User: This site mixes greasy side chains with charged ones, so a binder has to cover the former without burying the latter unpaired. The target is the C-terminal domain of an AMP-binding enzyme from Actinomycetes, and the binder is a nanobody.

Target sequence: MIIRGGENIYPKEIESHIATHPALLESAVVGAAHPTLGEVPVAYVVAHPGDSRTVEEVLAHCSVGLMKVKVPARLIVLESLPRNPIGKIDKPELRRRTAPF

Starting nanobody: QVQLVESGGGSVQAGGSLRLSCAASGSISSFSEMGWFRQAPGKEREGVAALLVVYDEGYYADSVKGRFTVSLDNAKNTVYLQMNSLKPEDTALYYCAAEPPVSTLPKPKGVFDYWGQGTQVTVSA

Folding the sequences together gives this model.
Amino acid sequence: MIIRGGENIYPKEIESHIATHPALLESAVVGAAHPTLGEVPVAYVVAHPGDSRTVEEVLAHCSVGLMKVKVPARLIVLESLPRNPIGKIDKPELRRRTAPF
Amino acid sequence: QVQLVESGGGSVQAGGSLRLSCAASGSISSFSEMGWFRQAPGKEREGVAALLVVYDEGYYADSVKGRFTVSLDNAKNTVYLQMNSLKPEDTALYYCAAEPPVSTLPKPKGVFDYWGQGTQVTVSA
């Protein structure tokens, strides 16, 4: 759960919406610290091989289907998401590499 | 490559107002953050105001809260800094900076990829 300006934001809602984008293979959403909002959502995404969709197009997809406060403030494209030894996405590692605002 | 060009600097008496502009050579709608920094002679560069592009929401250094407003015009690829109730201590070279949308690694707070050349603001007593 991410708390943005007193609003509860659930990463799974954002991740599920991102999963409907045809260019994106997988995503992980974590909170990033913000001086006045407390936290804001940041998305790490992996595109399908050979897909060159721009960050602008992915952010537009989020803006259409999500309330403004749930749209990721930063979208970062990776070749792969980090995983723990069990094979699940390593969100603690993503949180560690996510710079505050 | 993104180029940032500041304008609107000048000299003004204390209590006056100025509006700085930062024109970008490319689309700014996908950037994560844009901000204004300043550096007075003999001092370290400091953050003044920043804006989360997707929310169009600004945040400010304590020293300028209530006096300065950062805003965005996506159609013009321009970020503004409206400076009201100016004080002599606001005298500095003001820089526009931007963090682009794509990064393979997070950057430290206050580290931006693109910087303008700066515009001088001088506030006389």

How do the two meet?

Model: All structures and binding effects here are computed, not measured. With residues numbered sequentially along each chain, the binder's CDR1 lies by target Glu56 and Arg74, CDR2 spans a patch including His34, Val40 and Ala73, and CDR3 reaches Val55, Arg74 and Arg97. Each design is compared with its parent, the best so far.

User: Is p.Tyr55His + p.Glu99Arg + p.Pro106Leu neutral for binding?

Model: No, it is predicted to be detrimental, and no reliable pose emerges. In the parent, binder Tyr55 nestles among target Arg4, Val40, Lys68, Val69 and Ala73, Glu99 forms a salt bridge with target Arg74, and Pro106 rests against target Arg97. Arginine at 99 could repel its former partner, but the changes cannot be judged separately.

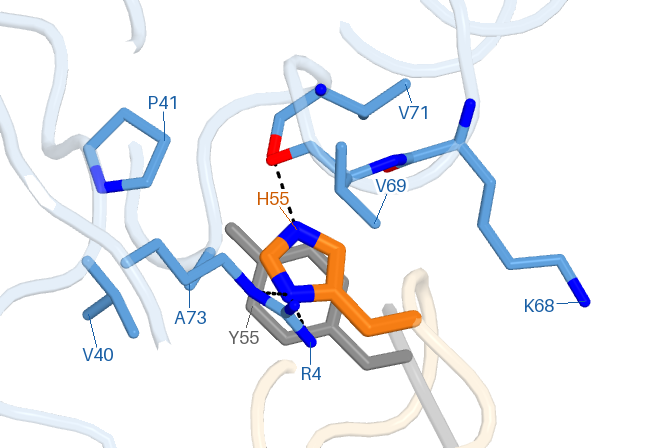
Binder p.Tyr55His near target Arg4, Val40 and Lys68, with the old side chain gray, the new one orange and target residues blue. In every panel, a dashed line is a polar contact in that particular model; the text goes by what most predictions agree on, which may be fewer bonds.

User: How would you categorise p.Ser29Arg + p.Glu99Lys + p.Lys109Tyr?

Model: As affinity-reducing in the prediction, with the binder's placement uncertain. Its Ser29 hydrogen-bonds to target Glu56 in the parent, while its Lys109 only grazes target Pro100 and Phe101. Charge reversal opposite target Arg74 is again a suspect, though not isolated.

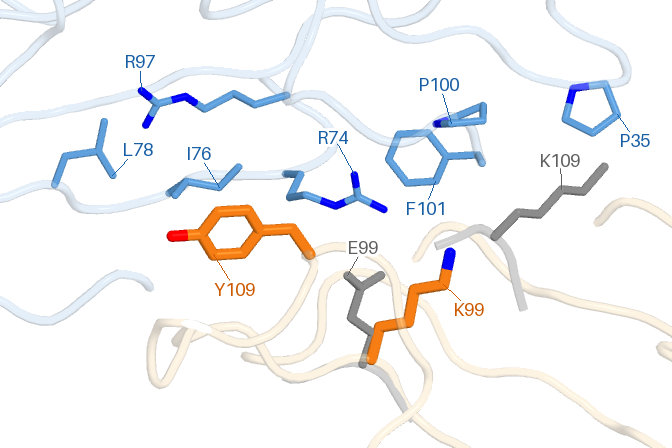
Binder p.Lys109Tyr + p.Glu99Lys, overlaid on the parent's pose, near target Arg74, Pro100 and Phe101.

User: With p.Leu52Gly, would the binder hold on more firmly?

Model: No, less firmly, according to the model, which cannot settle on a pose. Leu52 in the binder's CDR2 lies against the rings of target His34 and Phe101. Glycine probably leaves a gap there and loosens the backbone.

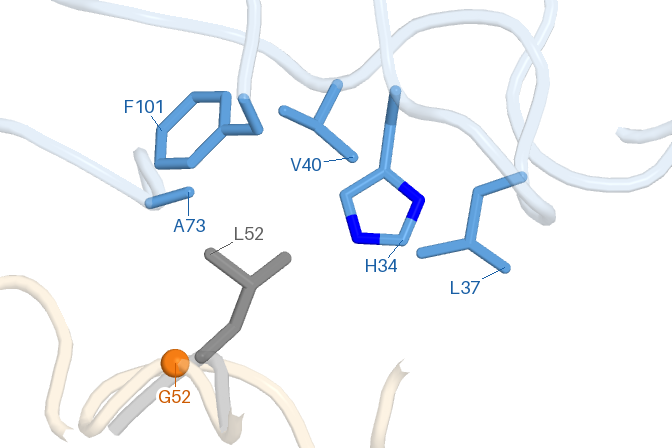
Binder p.Leu52Gly, overlaid on the parent's pose, near target His34 and Phe101.

User: Briefly, what does p.Leu52Arg + p.Tyr55Trp + p.Pro101Arg do?

Model: It erodes predicted binding and leaves no trustworthy pose. Charges replace binder Leu52 and Pro101, the latter a CDR3 contact with target Val55, while a larger ring must fit the tyrosine's place. Any of these could be responsible.

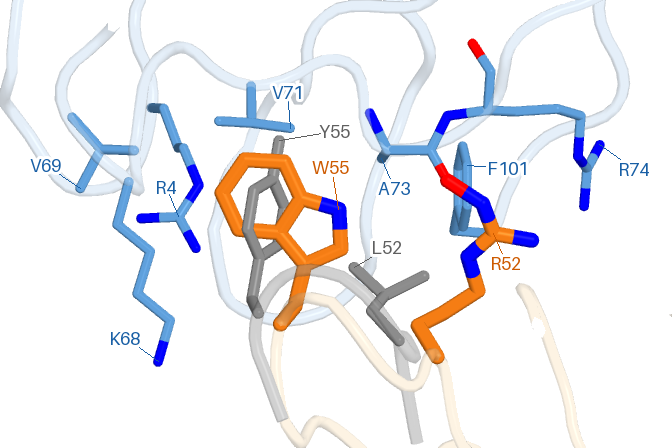
Binder p.Tyr55Trp + p.Leu52Arg near target Arg4, Lys68, Ala73 and Phe101.

User: Does p.Leu52Met reduce affinity?

Model: Yes, computed affinity falls, and the docking is unresolved. Methionine is greasy too, but unbranched and more flexible. Together with glycine, it suggests that target His34 and Phe101 suit leucine's particular shape.

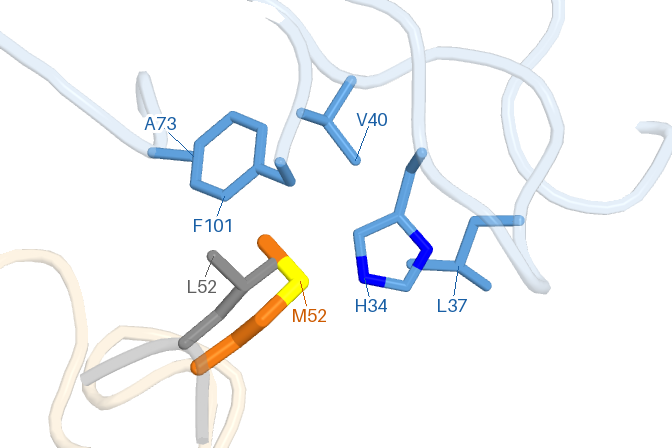
Binder p.Leu52Met near target His34, Leu37 and Phe101.

User: Does p.Pro101Leu enhance binding?

Model: Yes, predicted binding improves greatly, and this becomes the parent. Where the binder's proline touches target Val55, leucine reaches Leu59, Ala73 and Arg74 and forms a backbone-to-backbone hydrogen bond with Leu75. Proline has no amide hydrogen, so replacing it plausibly frees the backbone to pair with this strand while adding nonpolar contact.

Elsewhere, binder Val102 takes over target Val55, Ser32 hydrogen-bonds to the backbone of target Ala73, and Glu57 meets target Leu37. Binder Ser27, Ser29 and Ser30 all let go of target Glu56.

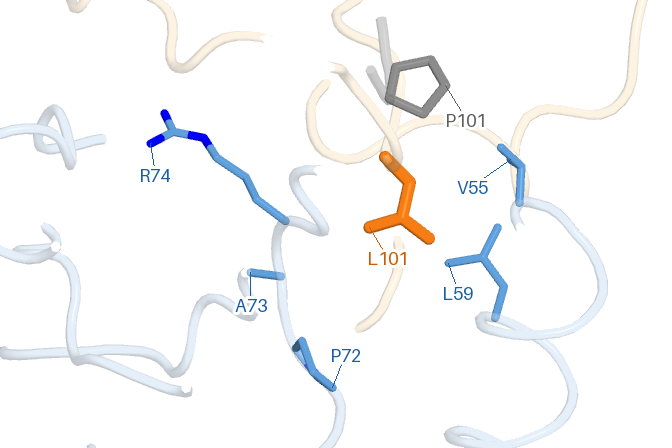
Binder p.Pro101Leu near target Val55, Leu59, Ala73 and Arg74.

User: Is p.Tyr55Ala a neutral change?

Model: No, it is modelled as highly detrimental, with no dependable pose. The binder's tyrosine fills the space among target Arg4, Val40, Lys68, Val69 and Ala73 and hydrogen-bonds to the Val71 backbone. Alanine's methyl group can supply neither the bulk nor the hydroxyl.

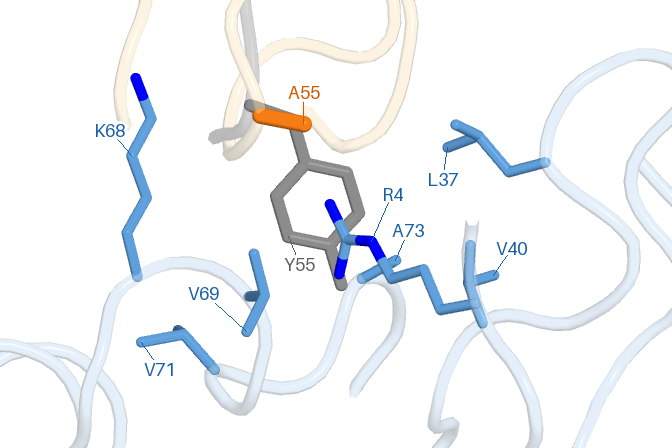
Binder p.Tyr55Ala near target Arg4, Val40, Lys68 and Val71.

User: Which category fits p.Ser32Arg + p.Leu52Gly + p.Leu105Gly?

Model: Strongly affinity-reducing, by prediction, and the binder finds no clear position. The changes remove its serine bonded to target Ala73, its leucine against target His34 and Phe101, and a leucine that merely brushes target Ile76. Glycine at 52 is unfavorable alone in the starting design, but its share here is unknown.

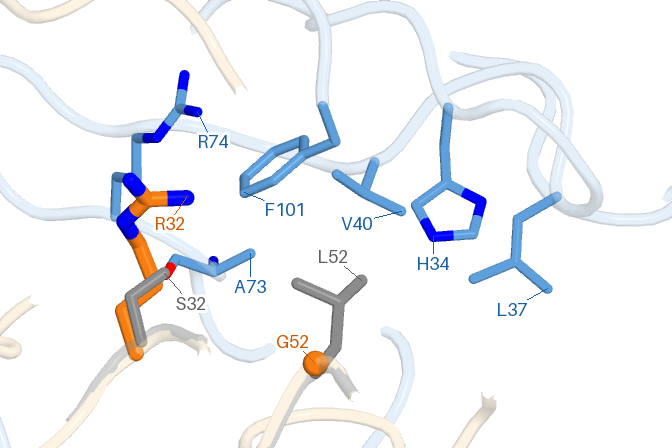
Binder p.Ser32Arg + p.Leu52Gly, overlaid on the parent's pose, near target His34, Ala73 and Phe101.

User: Would p.Lys109Tyr give a firmer hold?

Model: No, a weaker one is expected. In this parent, the binder's CDR3 lysine leans on target Phe101, whereas tyrosine contacts Pro100 instead. Binder Glu57 also trades target Leu37 for a salt bridge with Arg4. These exchanges do not clearly explain the decline.

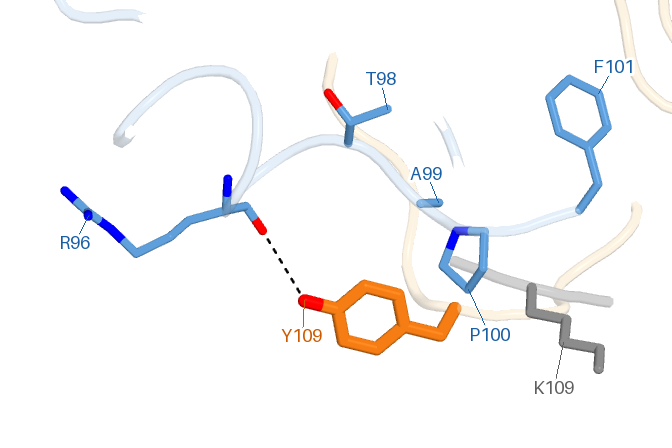
Binder p.Lys109Tyr near target Pro100 and Phe101.

User: How does p.Tyr55Lys change binding?

Model: It sharply erodes computed binding, and no convincing complex forms. Lysine lacks the ring that covers target Val40 and Ala73, and would bring positive charge near target Arg4 and Lys68. Alanine's result suggests that losing the tyrosine is costly even without repulsion.

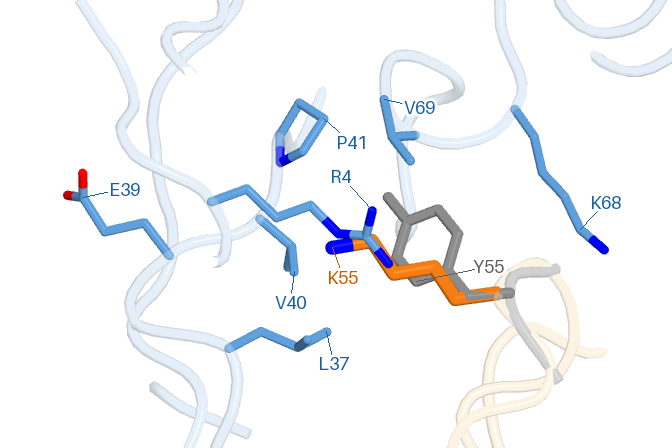
Binder p.Tyr55Lys, overlaid on the parent's pose, near target Arg4, Val40 and Lys68.

User: Does p.Ser32Trp lower affinity?

Model: Yes, predicted affinity drops. The CDR1 serine's hydrogen bond to target Ala73 goes, and tryptophan finds no lasting partner. Binder Leu52, Tyr55 and Leu101 lose target His34, Val69 and Leu59, respectively. Binder Phe31 picks up target Leu59, and binder Tyr55 and Glu57 gain polar links to target Ala73 and Arg4, apparently without compensating.

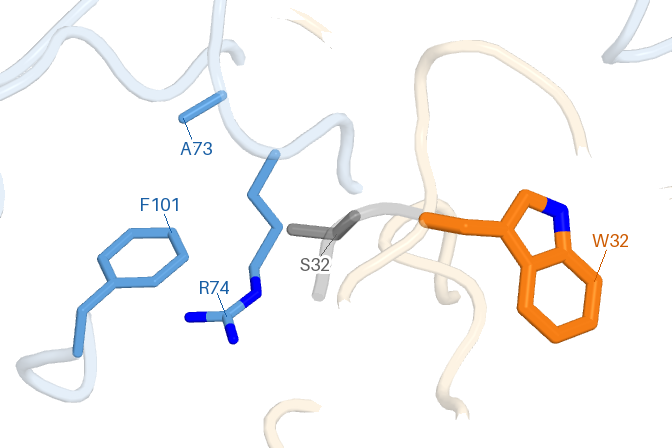
Binder p.Ser32Trp near target Ala73, Arg74 and Phe101.

User: Does p.Tyr55Arg strengthen binding?

Model: No, modelled binding is much weaker, and the pose becomes unreliable. Arginine has a flat group and can donate hydrogen bonds, yet it fares like alanine and lysine. The pocket by target Val40 and Val71 seems to favor a neutral ring with a polar tip.

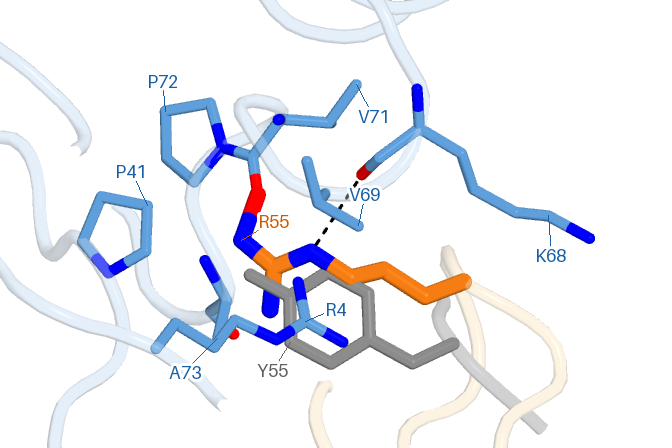
Binder p.Tyr55Arg near target Arg4, Lys68 and Val71.

User: Is p.Ser32Ile neutral?

Model: No, the prediction is severely detrimental, without a credible docking. Isoleucine has no hydroxyl to offer the backbone of target Ala73. Size alone is an unlikely explanation, since the larger tryptophan retains a pose.

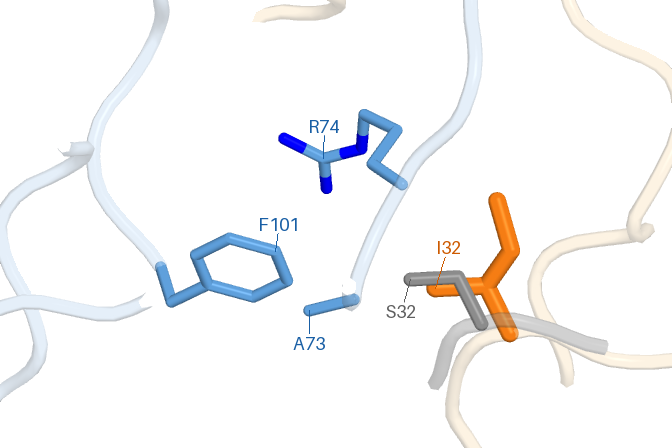
Binder p.Ser32Ile near target Ala73 and Arg74.

User: How would you classify p.Glu33Leu?

Model: As affinity-enhancing in the model, so it is carried forward. The CDR1 glutamate hardly reaches target Phe101, while leucine sits against the ring, probably a better match than a charge that prefers water. Binder Tyr59 also joins that ring, binder Glu99 regains its salt bridge with target Arg74, and binder Pro106 meets target Ile76.

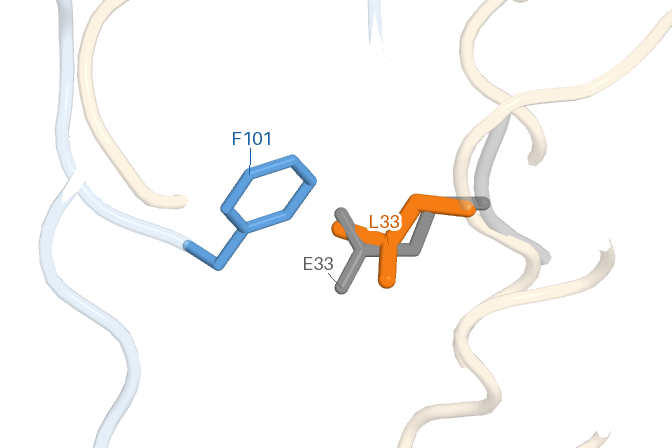
Binder p.Glu33Leu beside target Phe101.

User: Would the binder grip more firmly with p.Ser29Arg?

Model: No, its predicted grip is about the same, so the parent stays. Neither side chain keeps a target contact, which fits this part of CDR1 having left target Glu56. Binder Tyr55 gains a backbone hydrogen bond to target Lys68, with no evident benefit.

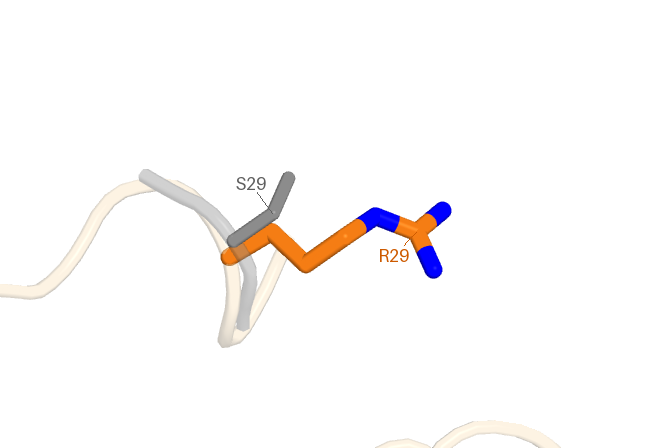
Binder p.Ser29Arg, with no target residue close enough to draw.

User: What does p.Lys107Arg do?

Model: It leaves computed binding essentially as is, and is not kept. Both CDR3 side chains are positive and only skim target Ala99. Binder Pro106 slips off target Ile76, seemingly at little cost.

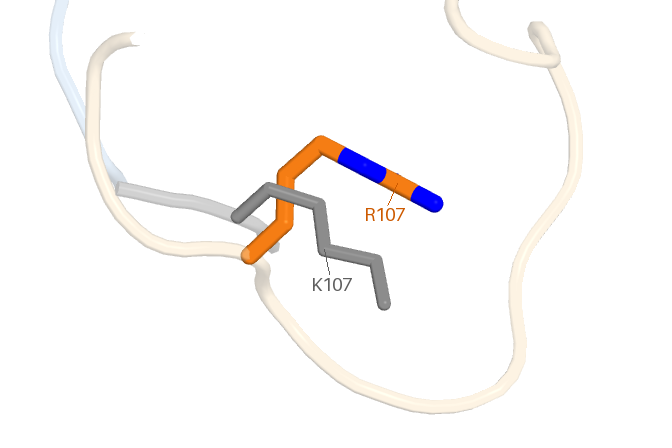
Binder p.Lys107Arg, with no target residue near enough to show.

User: Does p.Ser32Asp reduce affinity?

Model: Yes, expected affinity falls steeply, and the pose is in doubt. Despite target Arg74 nearby, a negative charge does not help. Unlike serine's hydroxyl, a carboxylate cannot donate a hydrogen bond, which may matter at the backbone of target Ala73. Tryptophan and isoleucine likewise appear unable to reproduce that bond.

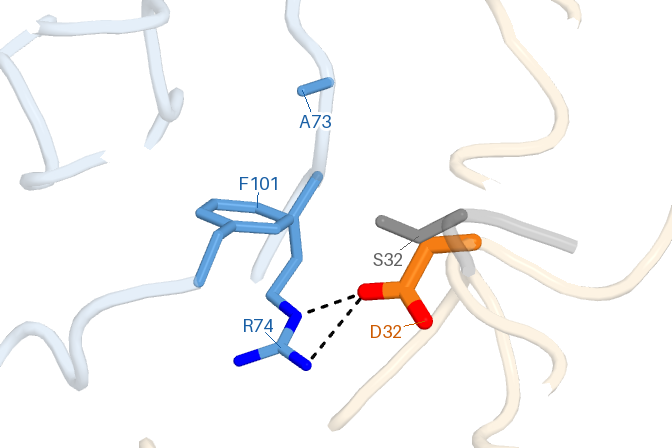
Binder p.Ser32Asp near target Ala73 and Arg74.

User: Does p.Val54Leu + p.Pro100Arg + p.Leu105Arg enhance binding?

Model: Yes, predicted binding improves, and all are kept. In CDR2, leucine retains valine's contact with target Val71 but not Ala73. In CDR3, binder position 100 has no steady partner either way, and 105 still just brushes target Ile76. Binder Leu101 loses target Ala73, and Pro106 loses target Ile76. The contacts do not explain the gain, and no single change can be credited.

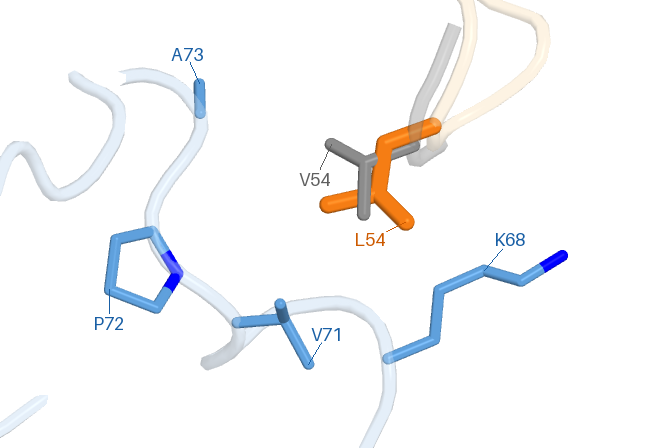
Binder p.Val54Leu near target Val71 and Ala73.

User: Which design is best overall, and what does this target want?

Model: The best carries p.Glu33Leu + p.Val54Leu + p.Pro100Arg + p.Pro101Leu + p.Leu105Arg. It is predicted to bind far better than the start, with a confidently modelled interface.

Final nanobody: QVQLVESGGGSVQAGGSLRLSCAASGSISSFSLMGWFRQAPGKEREGVAALLVLYDEGYYADSVKGRFTVSLDNAKNTVYLQMNSLKPEDTALYYCAAERLVSTRPKPKGVFDYWGQGTQVTVSA

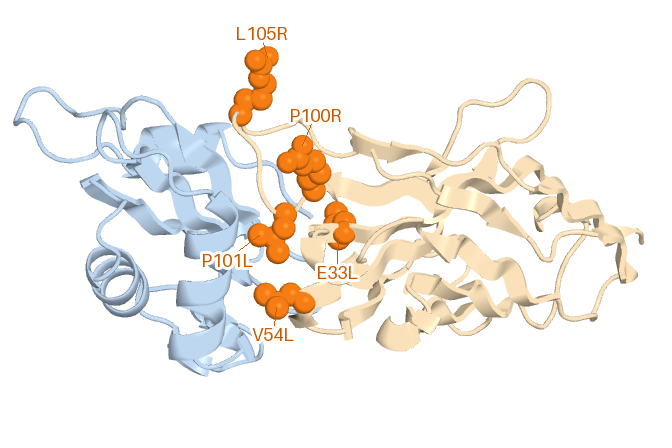
The whole final complex, with the target pale blue, the binder pale orange and side chains that differ from the start as orange spheres.

The predictions favor a CDR3 that pairs with the target's strand. Binder Leu101 and Ser103 make backbone hydrogen bonds there, to target Leu75 and, for Ser103, Val77 too. Leucine at 101 also covers target Leu59, with binder Val102 against target Val55 and Leu75.

They favor nonpolar cover for target Phe101, from binder Leu33, Leu52 and Tyr59. Binder position 55 does best as tyrosine, filling the pocket by target Arg4, Val40 and Lys68 and bonding to the Val71 backbone. Position 32 does best as serine, bonded to the backbone of target Ala73. Binder Glu99 complements target Arg74, although its replacement is never tested alone.

Binder positions 29 and 107 tolerate arginine without predicted gain. The predictions argue against proline at 101, glutamate at 33, glycine or methionine at 52, alanine or positive charge at 55, tyrosine at 109, and bulky, greasy or acidic replacements for the serine at 32.